Reshaping a nanobody against a bacterial toxin

The starting design is a nanobody that sits against a mostly helical patch on a toxin from Alphaproteobacteria, making contact mainly through its CDR1 and CDR2 loops. All the structures here, and all the changes in binding, come from computation, not experiment.

Toxin sequence: MRRLDFARAALADLDAIYRHSLTEFGEAQADHYAGMIDAAFQLLAEFPEAGVLVPDRVDGLRRRNVGAHAILYQALTNRVRIVRLLHQRMDPNRHL

Starting nanobody sequence: EVQLVESGGGLVQAGGSLRLSCVASGITVKHSQLAWYRQPPGNERDWVATIVASVTVYADSVKGRFTVSRDNAKNTLYLQMNSLEPEDTATYYCWDDENDIWGQGTLVTVSS

Predicted complex (target, then binder):
């Protein structure tokens, strides 16, 4: 099981997602959704290659969907680095 | 108005433990992105840990020794520091990212 590591932008994405969920759907739903995202992070720590490679990149960026969002991450030697969380309709290459 | 007040600093021997508290007002700790920073004497502030939603992240230098937690009923953020080393000597601050508000700091001194 690899260690999780978070880029600063990924933490900001997570904060924005939680605040939006809280405002739109209330605390119970926001907590549930945050839990789904956390479970997806744990899955990637155990299975770093579960996401698909993002095309047209040389940095090994991978994508794994959770709910309405995509986790963009790198499977590095000793860690999984979470780079961004983007809405699924966003093109990762235009938002990184 | 947002206020953050740190406490729990003091003098401790290497290998010891301390728990720092950050009591918040004007924000809800559970809903906020909060961080611990530290400023060693004569140096710039260094990031220690961040908590947001259900995620905590730590600087490599403290991972496995420090733990961040919340007590939502007391609106308080904690930093549990174990296996302290002299290099951990610093003034520790909590920080509210959204409002860019810092506490006054609490001094931790780790003697060898």
């Amino acid at each position: 099981m690899r260690r999780l590591d978070f880029a600063r932008a990924a933490l900001a994405d997570l904060d924005a997602i939680y605040r939006h969920s809280l405002t739109e759907f209330g605390e119970a739903q926001a907590d549930h959704y945050a839990g789904m995202i956390d479970a997806a992070f744990q899955l990637l720590a155990e299975f770093p290659e579960a996401g698909v490679l993002v095309p047209d990149r040389v940095d090994g960026l991978r994508r794994r969907n959770v709910g309405a969002h995509a986790i963009l991450y790198q499977a590095l030697t000793n860690r999984v680095r979470i780079v961004r969380l983007l809405h699924q309709r966003m093109d990762p290459n235009r938002h990184l | 108005e947002v206020q953050l007040v740190e406490s729990g600093g003091g003098l401790v021997q290497a290998g010891g433990s301390l728990r720092l508290s950050c009591v918040a007002s004007g924000i809800t700790v559970k809903h906020s992105q909060l961080a611990w920073y530290r400023q060693p004497p004569g140096n710039e502030r260094d990031w220690v840990a961040t908590i947001v939603a259900s995620v905590t992240v730590y600087a490599d230098s403290v991972k496995g020794r420090f733990t961040v937690s919340r007590d939502n009923a007391k609106n308080t953020l904690y930093l549990q520091m174990n296996s302290l080393e002299p290099e951990d000597t610093a003034t520790y601050y909590c920080w509210d990212d959204e409002n860019d508000i810092w506490g006054q700091g609490t001094l931790v001194t780790v003697s060898s």

Residues are numbered sequentially along each chain, not by an antibody scheme. The nanobody's CDR2 (Thr50, Val52, Ala53, Val55 and Val57) covers a hydrophobic surface formed by the toxin's Phe6, Leu11, Leu14, Tyr18 and Phe41. In CDR1, Lys30 forms salt bridges with toxin Glu27 and Asp31, His31 rests against Tyr18 and Leu22, and Gln33 lies on Asp15. Glu98 in CDR3 pairs with toxin Arg19. Each variant is made from, and compared with, the best design so far, called the working design.

What happens with Gln33→Glu in CDR1 and Val52→Leu in CDR2? The pair is predicted to be severely damaging, and no reliable bound structure emerges. Glutamate would put a negative charge beside toxin Asp15, while leucine would need more room where Val52 meets Leu11, Leu14 and Asp15. Either could be responsible.

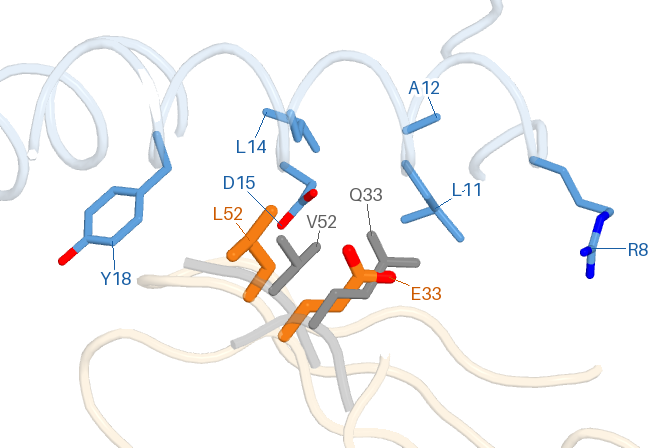
Gln33→Glu and Val52→Leu near toxin Leu11, Leu14 and Asp15, with old side chains in gray, new ones in orange and toxin residues in blue. Only one of the repeated predictions is pictured each time, with dashes for its possible hydrogen bonds; the text follows the consensus of the predictions, so the two can differ.

How does Val52→Ile fare on its own? It is inferior by the score. Isoleucine touches the same toxin residues as valine, but the nanobody's Thr50 loses contact with Leu11. The extra carbon may nudge the loop out of its close fit.

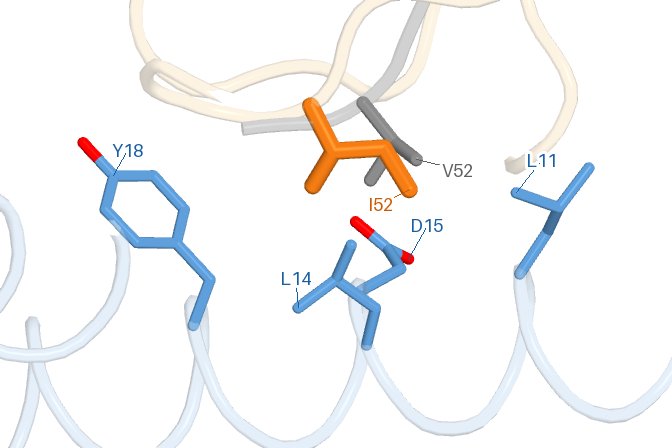
Val52→Ile beside toxin Leu11, Leu14, Asp15 and Tyr18.

What about Val57→Leu, farther along CDR2? This variant is expected to be a much weaker binder, and its position on the toxin becomes uncertain. Val57 lies against toxin Phe6 and Leu11. Leucine is also hydrophobic, so the likely trouble is its greater length and different branching.

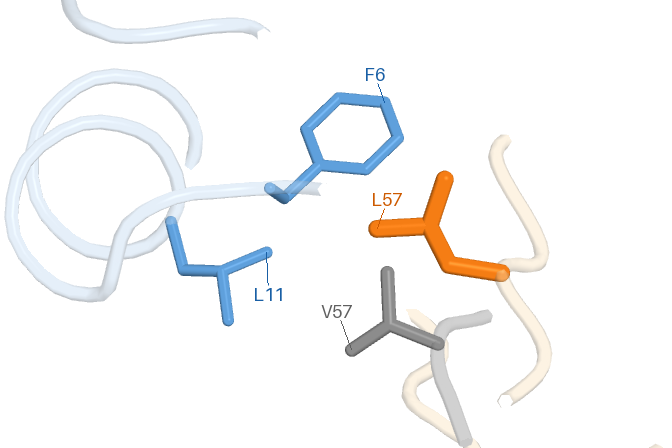
Val57→Leu beside toxin Phe6 and Leu11.

What does Glu98→Asp do in CDR3? It is predicted to be beneficial, and Asp98 enters the working design. The shorter acid keeps the salt bridge with toxin Arg19, although it also sits near the like charge of Asp15. A less flexible side chain may be cheaper to hold in place, but the contacts alone do not explain the gain.

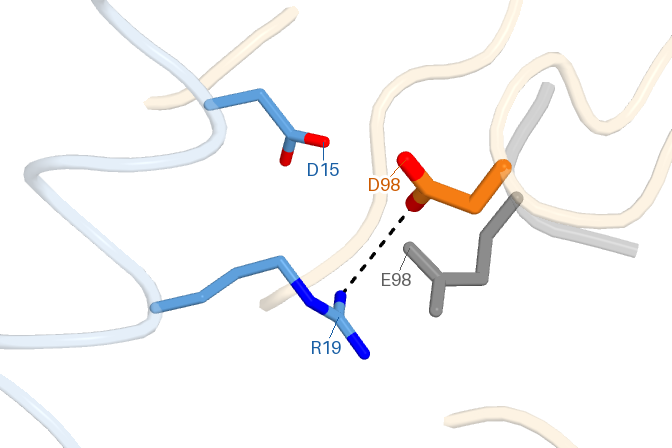
Glu98→Asp with toxin Asp15 and Arg19.

How does the interface respond to Thr50→Phe? The substitution is predicted to be strongly deleterious, leaving no dependable model of the complex. Thr50 touches toxin Leu11, ordinarily a good partner for an aromatic ring, but there may be too little space here for one.

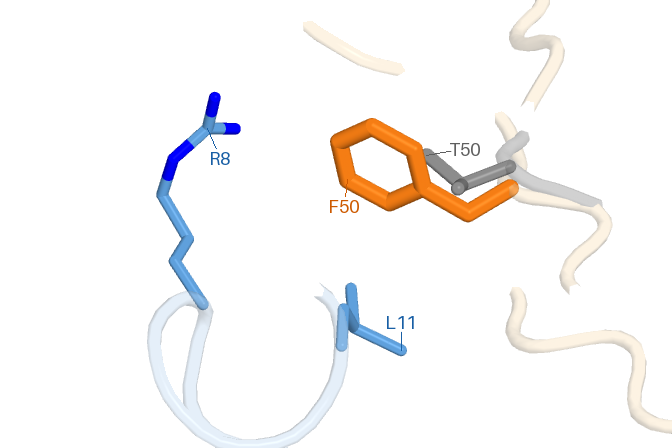
Thr50→Phe near toxin Arg8 and Leu11.

What comes of Asp97→Leu and Asp98→Phe, both in CDR3? Together they are expected to hurt. Asp97 only grazes toxin Arg8, and leucine finds no lasting partner. Phe98 lies against Arg19 but gives up the salt bridge. Removing two charges for so little new contact may be a poor trade, though the two effects cannot be separated.

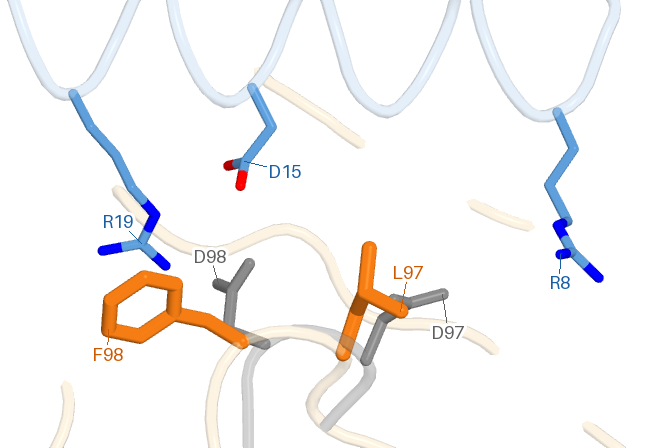
Asp97→Leu and Asp98→Phe near toxin Arg8, Asp15 and Arg19.

What if Val52→Leu is combined with Ala53→Phe? The result is far inferior by the score, with no trustworthy placement on the toxin. Val52 sits over toxin Leu11, Leu14 and Asp15, and Ala53 against Tyr18. Enlarging both neighbours plausibly crowds the helix they rest on.

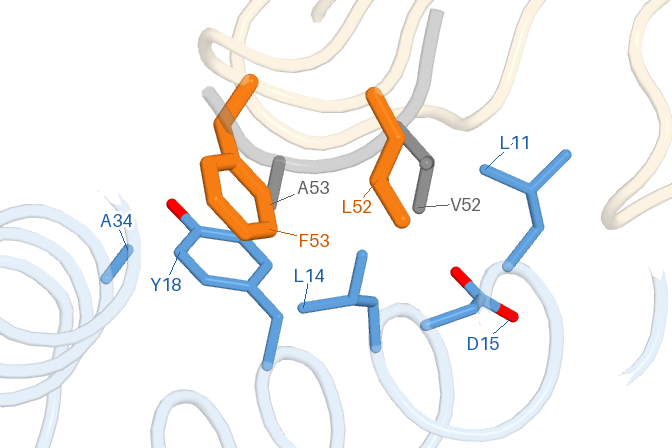
Val52→Leu and Ala53→Phe near toxin Leu11, Leu14, Asp15 and Tyr18.

How does Val57→Leu behave with Asp98 in place? It is again predicted to be highly damaging, and the binding arrangement is again unresolved. The change in CDR3 apparently does nothing to ease the fit against toxin Phe6 and Leu11.

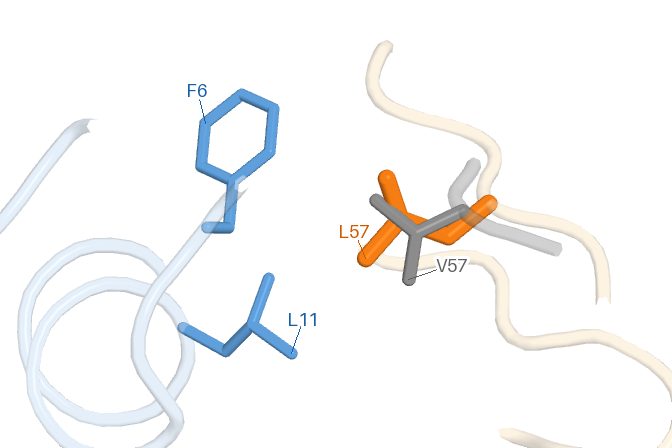
Val57→Leu, in the Asp98 design, beside toxin Phe6 and Leu11.

What is the effect of Val52→Arg? A much weaker binder is expected, and no convincing complex forms in the model. Arginine could in principle pair with toxin Asp15, but it would also force a long, charged side chain into valine's place against Leu11 and Leu14.

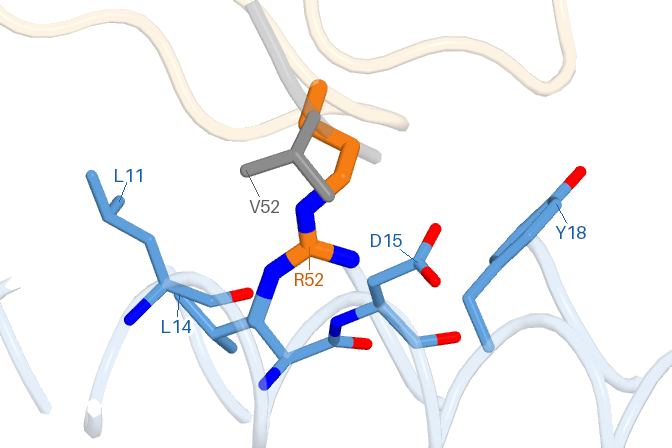
Val52→Arg near toxin Leu11, Leu14, Asp15 and Tyr18.

How does Gln33→Met turn out? It is predicted to be advantageous, so Met33 joins Asp98 in the working design. Glutamine touches only toxin Asp15, whereas methionine keeps that contact and also reaches Leu11. A flexible, nonpolar chain seems to extend the hydrophobic interface from its edge. The nanobody's Asp98 also settles more closely against Arg19.

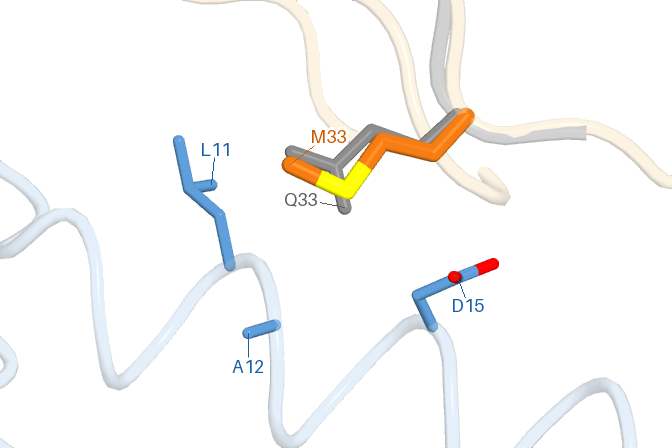
Gln33→Met with toxin Leu11, Ala12 and Asp15.

And Val52→Pro? This is expected to hurt badly, and the nanobody can no longer be placed with confidence. Proline is close to valine in size, but its ring restricts the backbone and removes an amide hydrogen. That could distort the stretch of CDR2 facing toxin Leu11, Leu14 and Asp15.

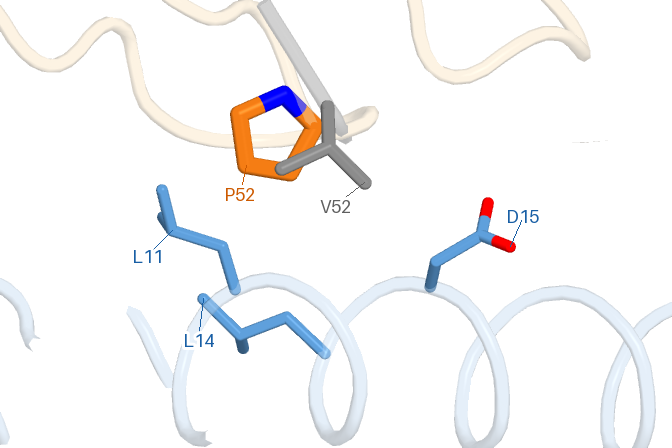
Val52→Pro near toxin Leu11, Leu14 and Asp15.

Where do Met33→Arg and Ala53→Ser lead? The variant is inferior by the score. Arg33 gains a salt bridge with toxin Asp15 and touches Ala12, but loses methionine's contact with Leu11. Ala53 rests on both Leu14 and Tyr18 in the working design, while serine merely brushes Ala34. The new charge pair apparently cannot offset the hydrophobic contact lost across the two sites.

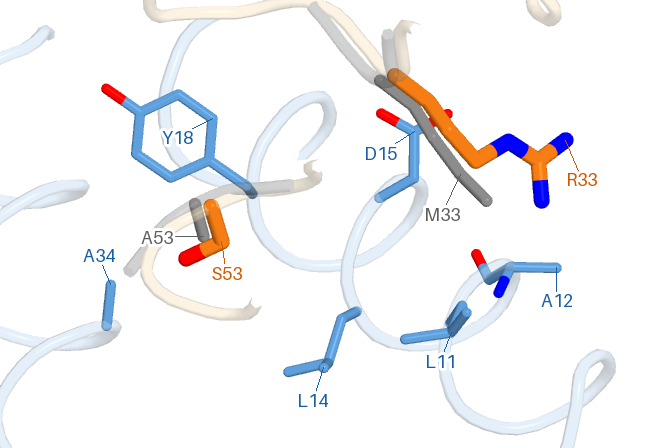
Met33→Arg and Ala53→Ser near toxin Leu11, Leu14, Asp15, Tyr18 and Ala34.

What follows from Ala53→Val and Ser54→Thr in CDR2? The pair is expected to help, and both substitutions are carried forward. Val53 presents more nonpolar surface to toxin Leu14 and Tyr18, although its neighbour Val52 gives up Leu14. Ser54 only skims Ala34 and Asp38, whereas Thr54 nestles against Asp38 and hydrogen bonds to it. Either small enlargement, or both, could account for the gain.

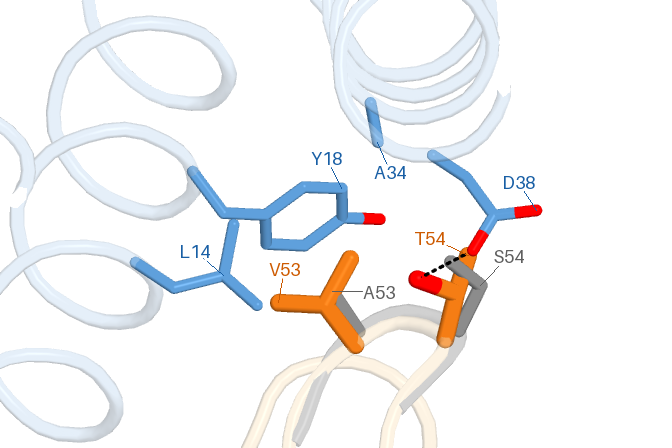
Ala53→Val and Ser54→Thr with toxin Leu14, Tyr18, Ala34 and Asp38.

What does His31→Asp mean for CDR1? It is predicted to be very deleterious, and the model yields no firm binding position. His31 sets its ring against toxin Tyr18 and Leu22, hydrogen bonds to Glu27, and makes a backbone hydrogen bond with Arg19. Aspartate lacks the ring and would probably repel Glu27.

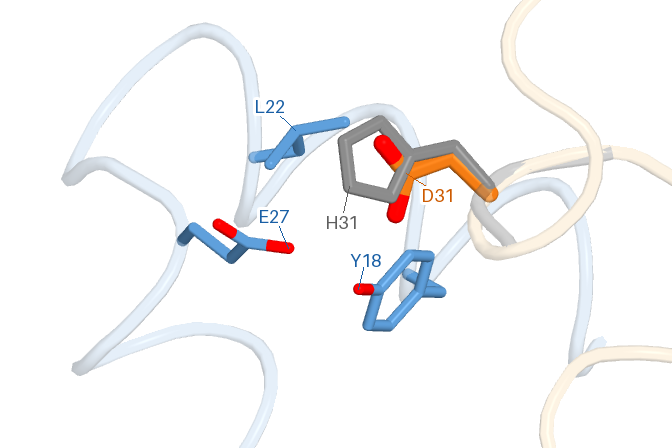
His31→Asp near toxin Tyr18, Leu22 and Glu27, with the variant laid onto the earlier design's pose.

How does CDR2 take Val55→Pro? The variant is expected to bind far more weakly. Val55 now touches toxin Phe6, Leu11, Leu14 and Phe41, and proline keeps only Phe6 and Leu14. Val52 takes over the Leu14 contact from Val53, and His31 loses its backbone bond with Arg19, suggesting that the misfit spreads through the interface.

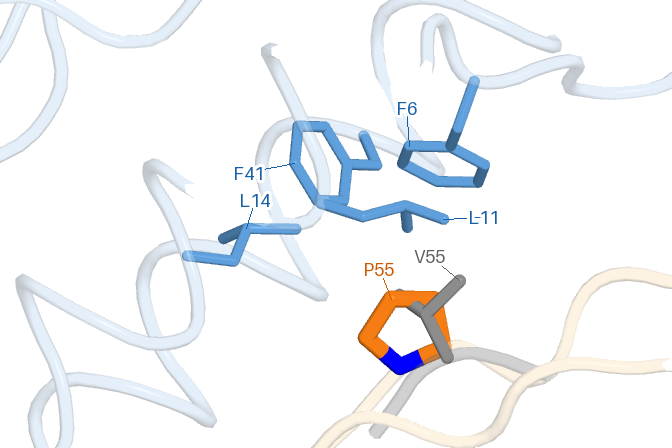
Val55→Pro among toxin Phe6, Leu11, Leu14 and Phe41.

What about Val55→Asn at the same position? By the score, it is greatly inferior. Asparagine retains only toxin Phe6. Val52 again replaces Val53 on Leu14, and Thr54 no longer lies snugly against Asp38. This hydrophobic hollow offers an amide little to bond with, and, as with proline, valine's fit seems to be missed.

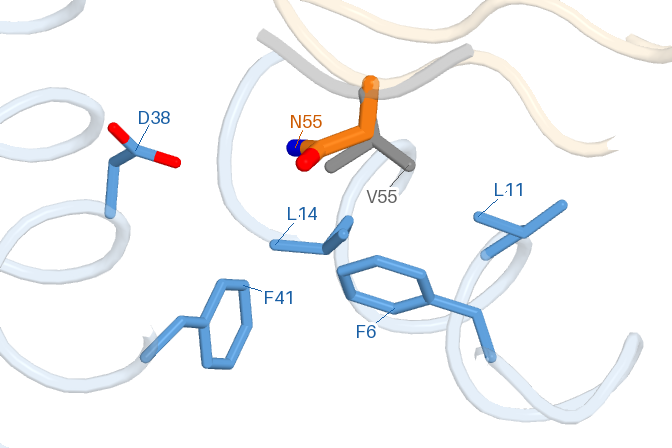
Val55→Asn with toxin Phe6, Leu11, Leu14, Asp38 and Phe41.

What happens when Thr54→Ser accompanies Asp98→Trp? The combination is predicted to be neutral, so the working design stands. Ser54 keeps the hydrogen bond to toxin Asp38 but not the close packing. Trp98 lies against Arg19, shedding both the salt bridge and the like-charge encounter with Asp15, which the nanobody's Asp97 now approaches instead. His31 loses its backbone bond with Arg19, and framework Lys63 moves away from the like-charged toxin Arg3. Gains and losses may cancel, but the Arg19 salt bridge appears replaceable.

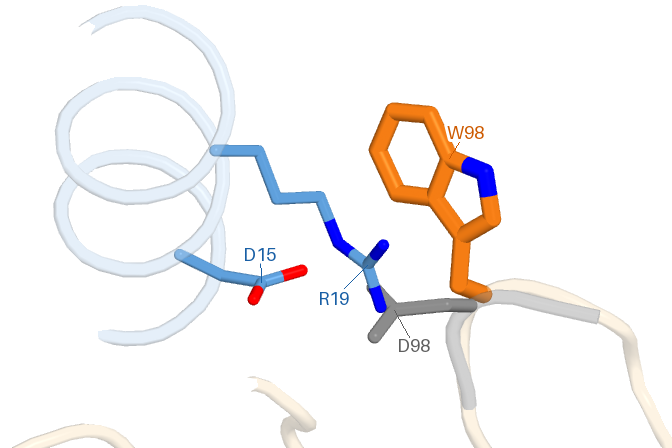
Asp98→Trp beside toxin Asp15 and Arg19.

How does Val52→Met compare? It is predicted to be seriously damaging. Methionine keeps valine's contacts with toxin Leu11 and Asp15 and adds Leu14, but Val53 and Val55 both lose Leu14, and His31 loses its backbone bond with Arg19. The longer side chain seems to gain its contact by displacing its neighbours.

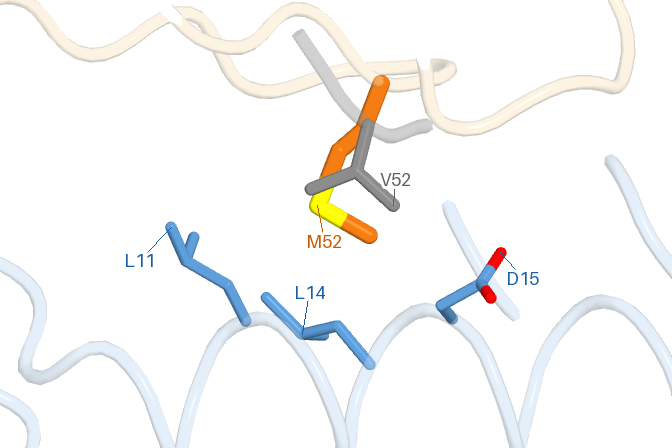
Val52→Met with toxin Leu11, Leu14 and Asp15.

What does Thr50→Ile change? It is predicted to be tolerated, with no clear gain, and Thr50 stays. Isoleucine holds the contact with toxin Leu11 and also reaches Arg8. Unlike phenylalanine, it shares threonine's branching next to the backbone, which may be why it fits.

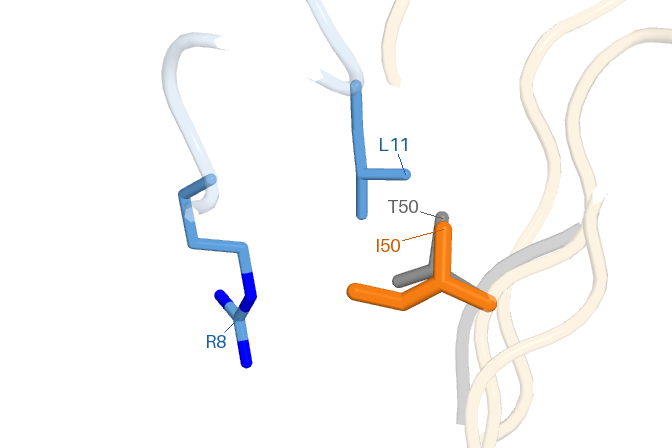
Thr50→Ile beside toxin Arg8 and Leu11.

The best design overall carries Gln33→Met, Ala53→Val, Ser54→Thr and Glu98→Asp. It is expected to be a much stronger binder than the starting nanobody, and its interface is modelled with confidence.

Final nanobody sequence: EVQLVESGGGLVQAGGSLRLSCVASGITVKHSMLAWYRQPPGNERDWVATIVVTVTVYADSVKGRFTVSRDNAKNTLYLQMNSLEPEDTATYYCWDDDNDIWGQGTLVTVSS

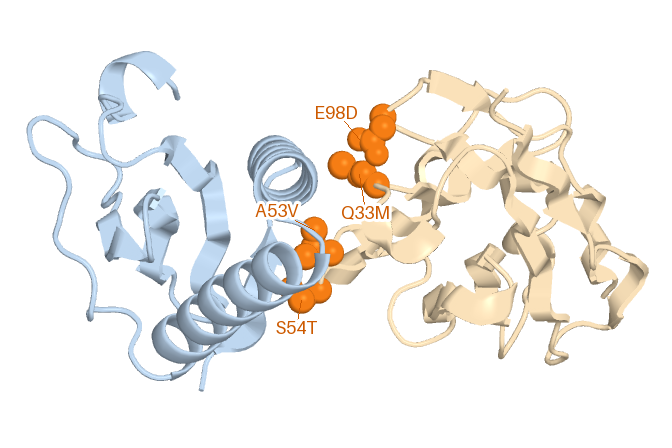
The final complex, with the toxin in pale blue, the nanobody in pale orange and the side chains that differ from the start as orange spheres.

For this toxin, the predictions favor compact hydrophobic side chains over Phe6, Leu11, Leu14, Tyr18 and Phe41. The nanobody's valines at 52, 55 and 57 carry this part of the interface, and every variant that replaces one fares worse. Position 50 accepts threonine or isoleucine. Valine at 53 and threonine at 54 are favored as a pair, with the hydroxyl bonding to toxin Asp38, and methionine at 33 usefully adds to the cover over Leu11.

Around that core, the predictions favor histidine at nanobody position 31, against toxin Tyr18, Leu22 and Glu27. Aspartate is preferred to glutamate at 98, opposite Arg19, though tryptophan may also serve. Lys30 keeps its salt bridges with toxin Glu27 and Asp31, but its importance is untested. The changes to avoid are an aromatic ring at 50, longer side chains at 52 or 57, proline at 52 or 55, a polar amide at 55 and an acid at 31. On this surface, an added contact is unlikely to pay if it pushes well-fitted neighbours aside.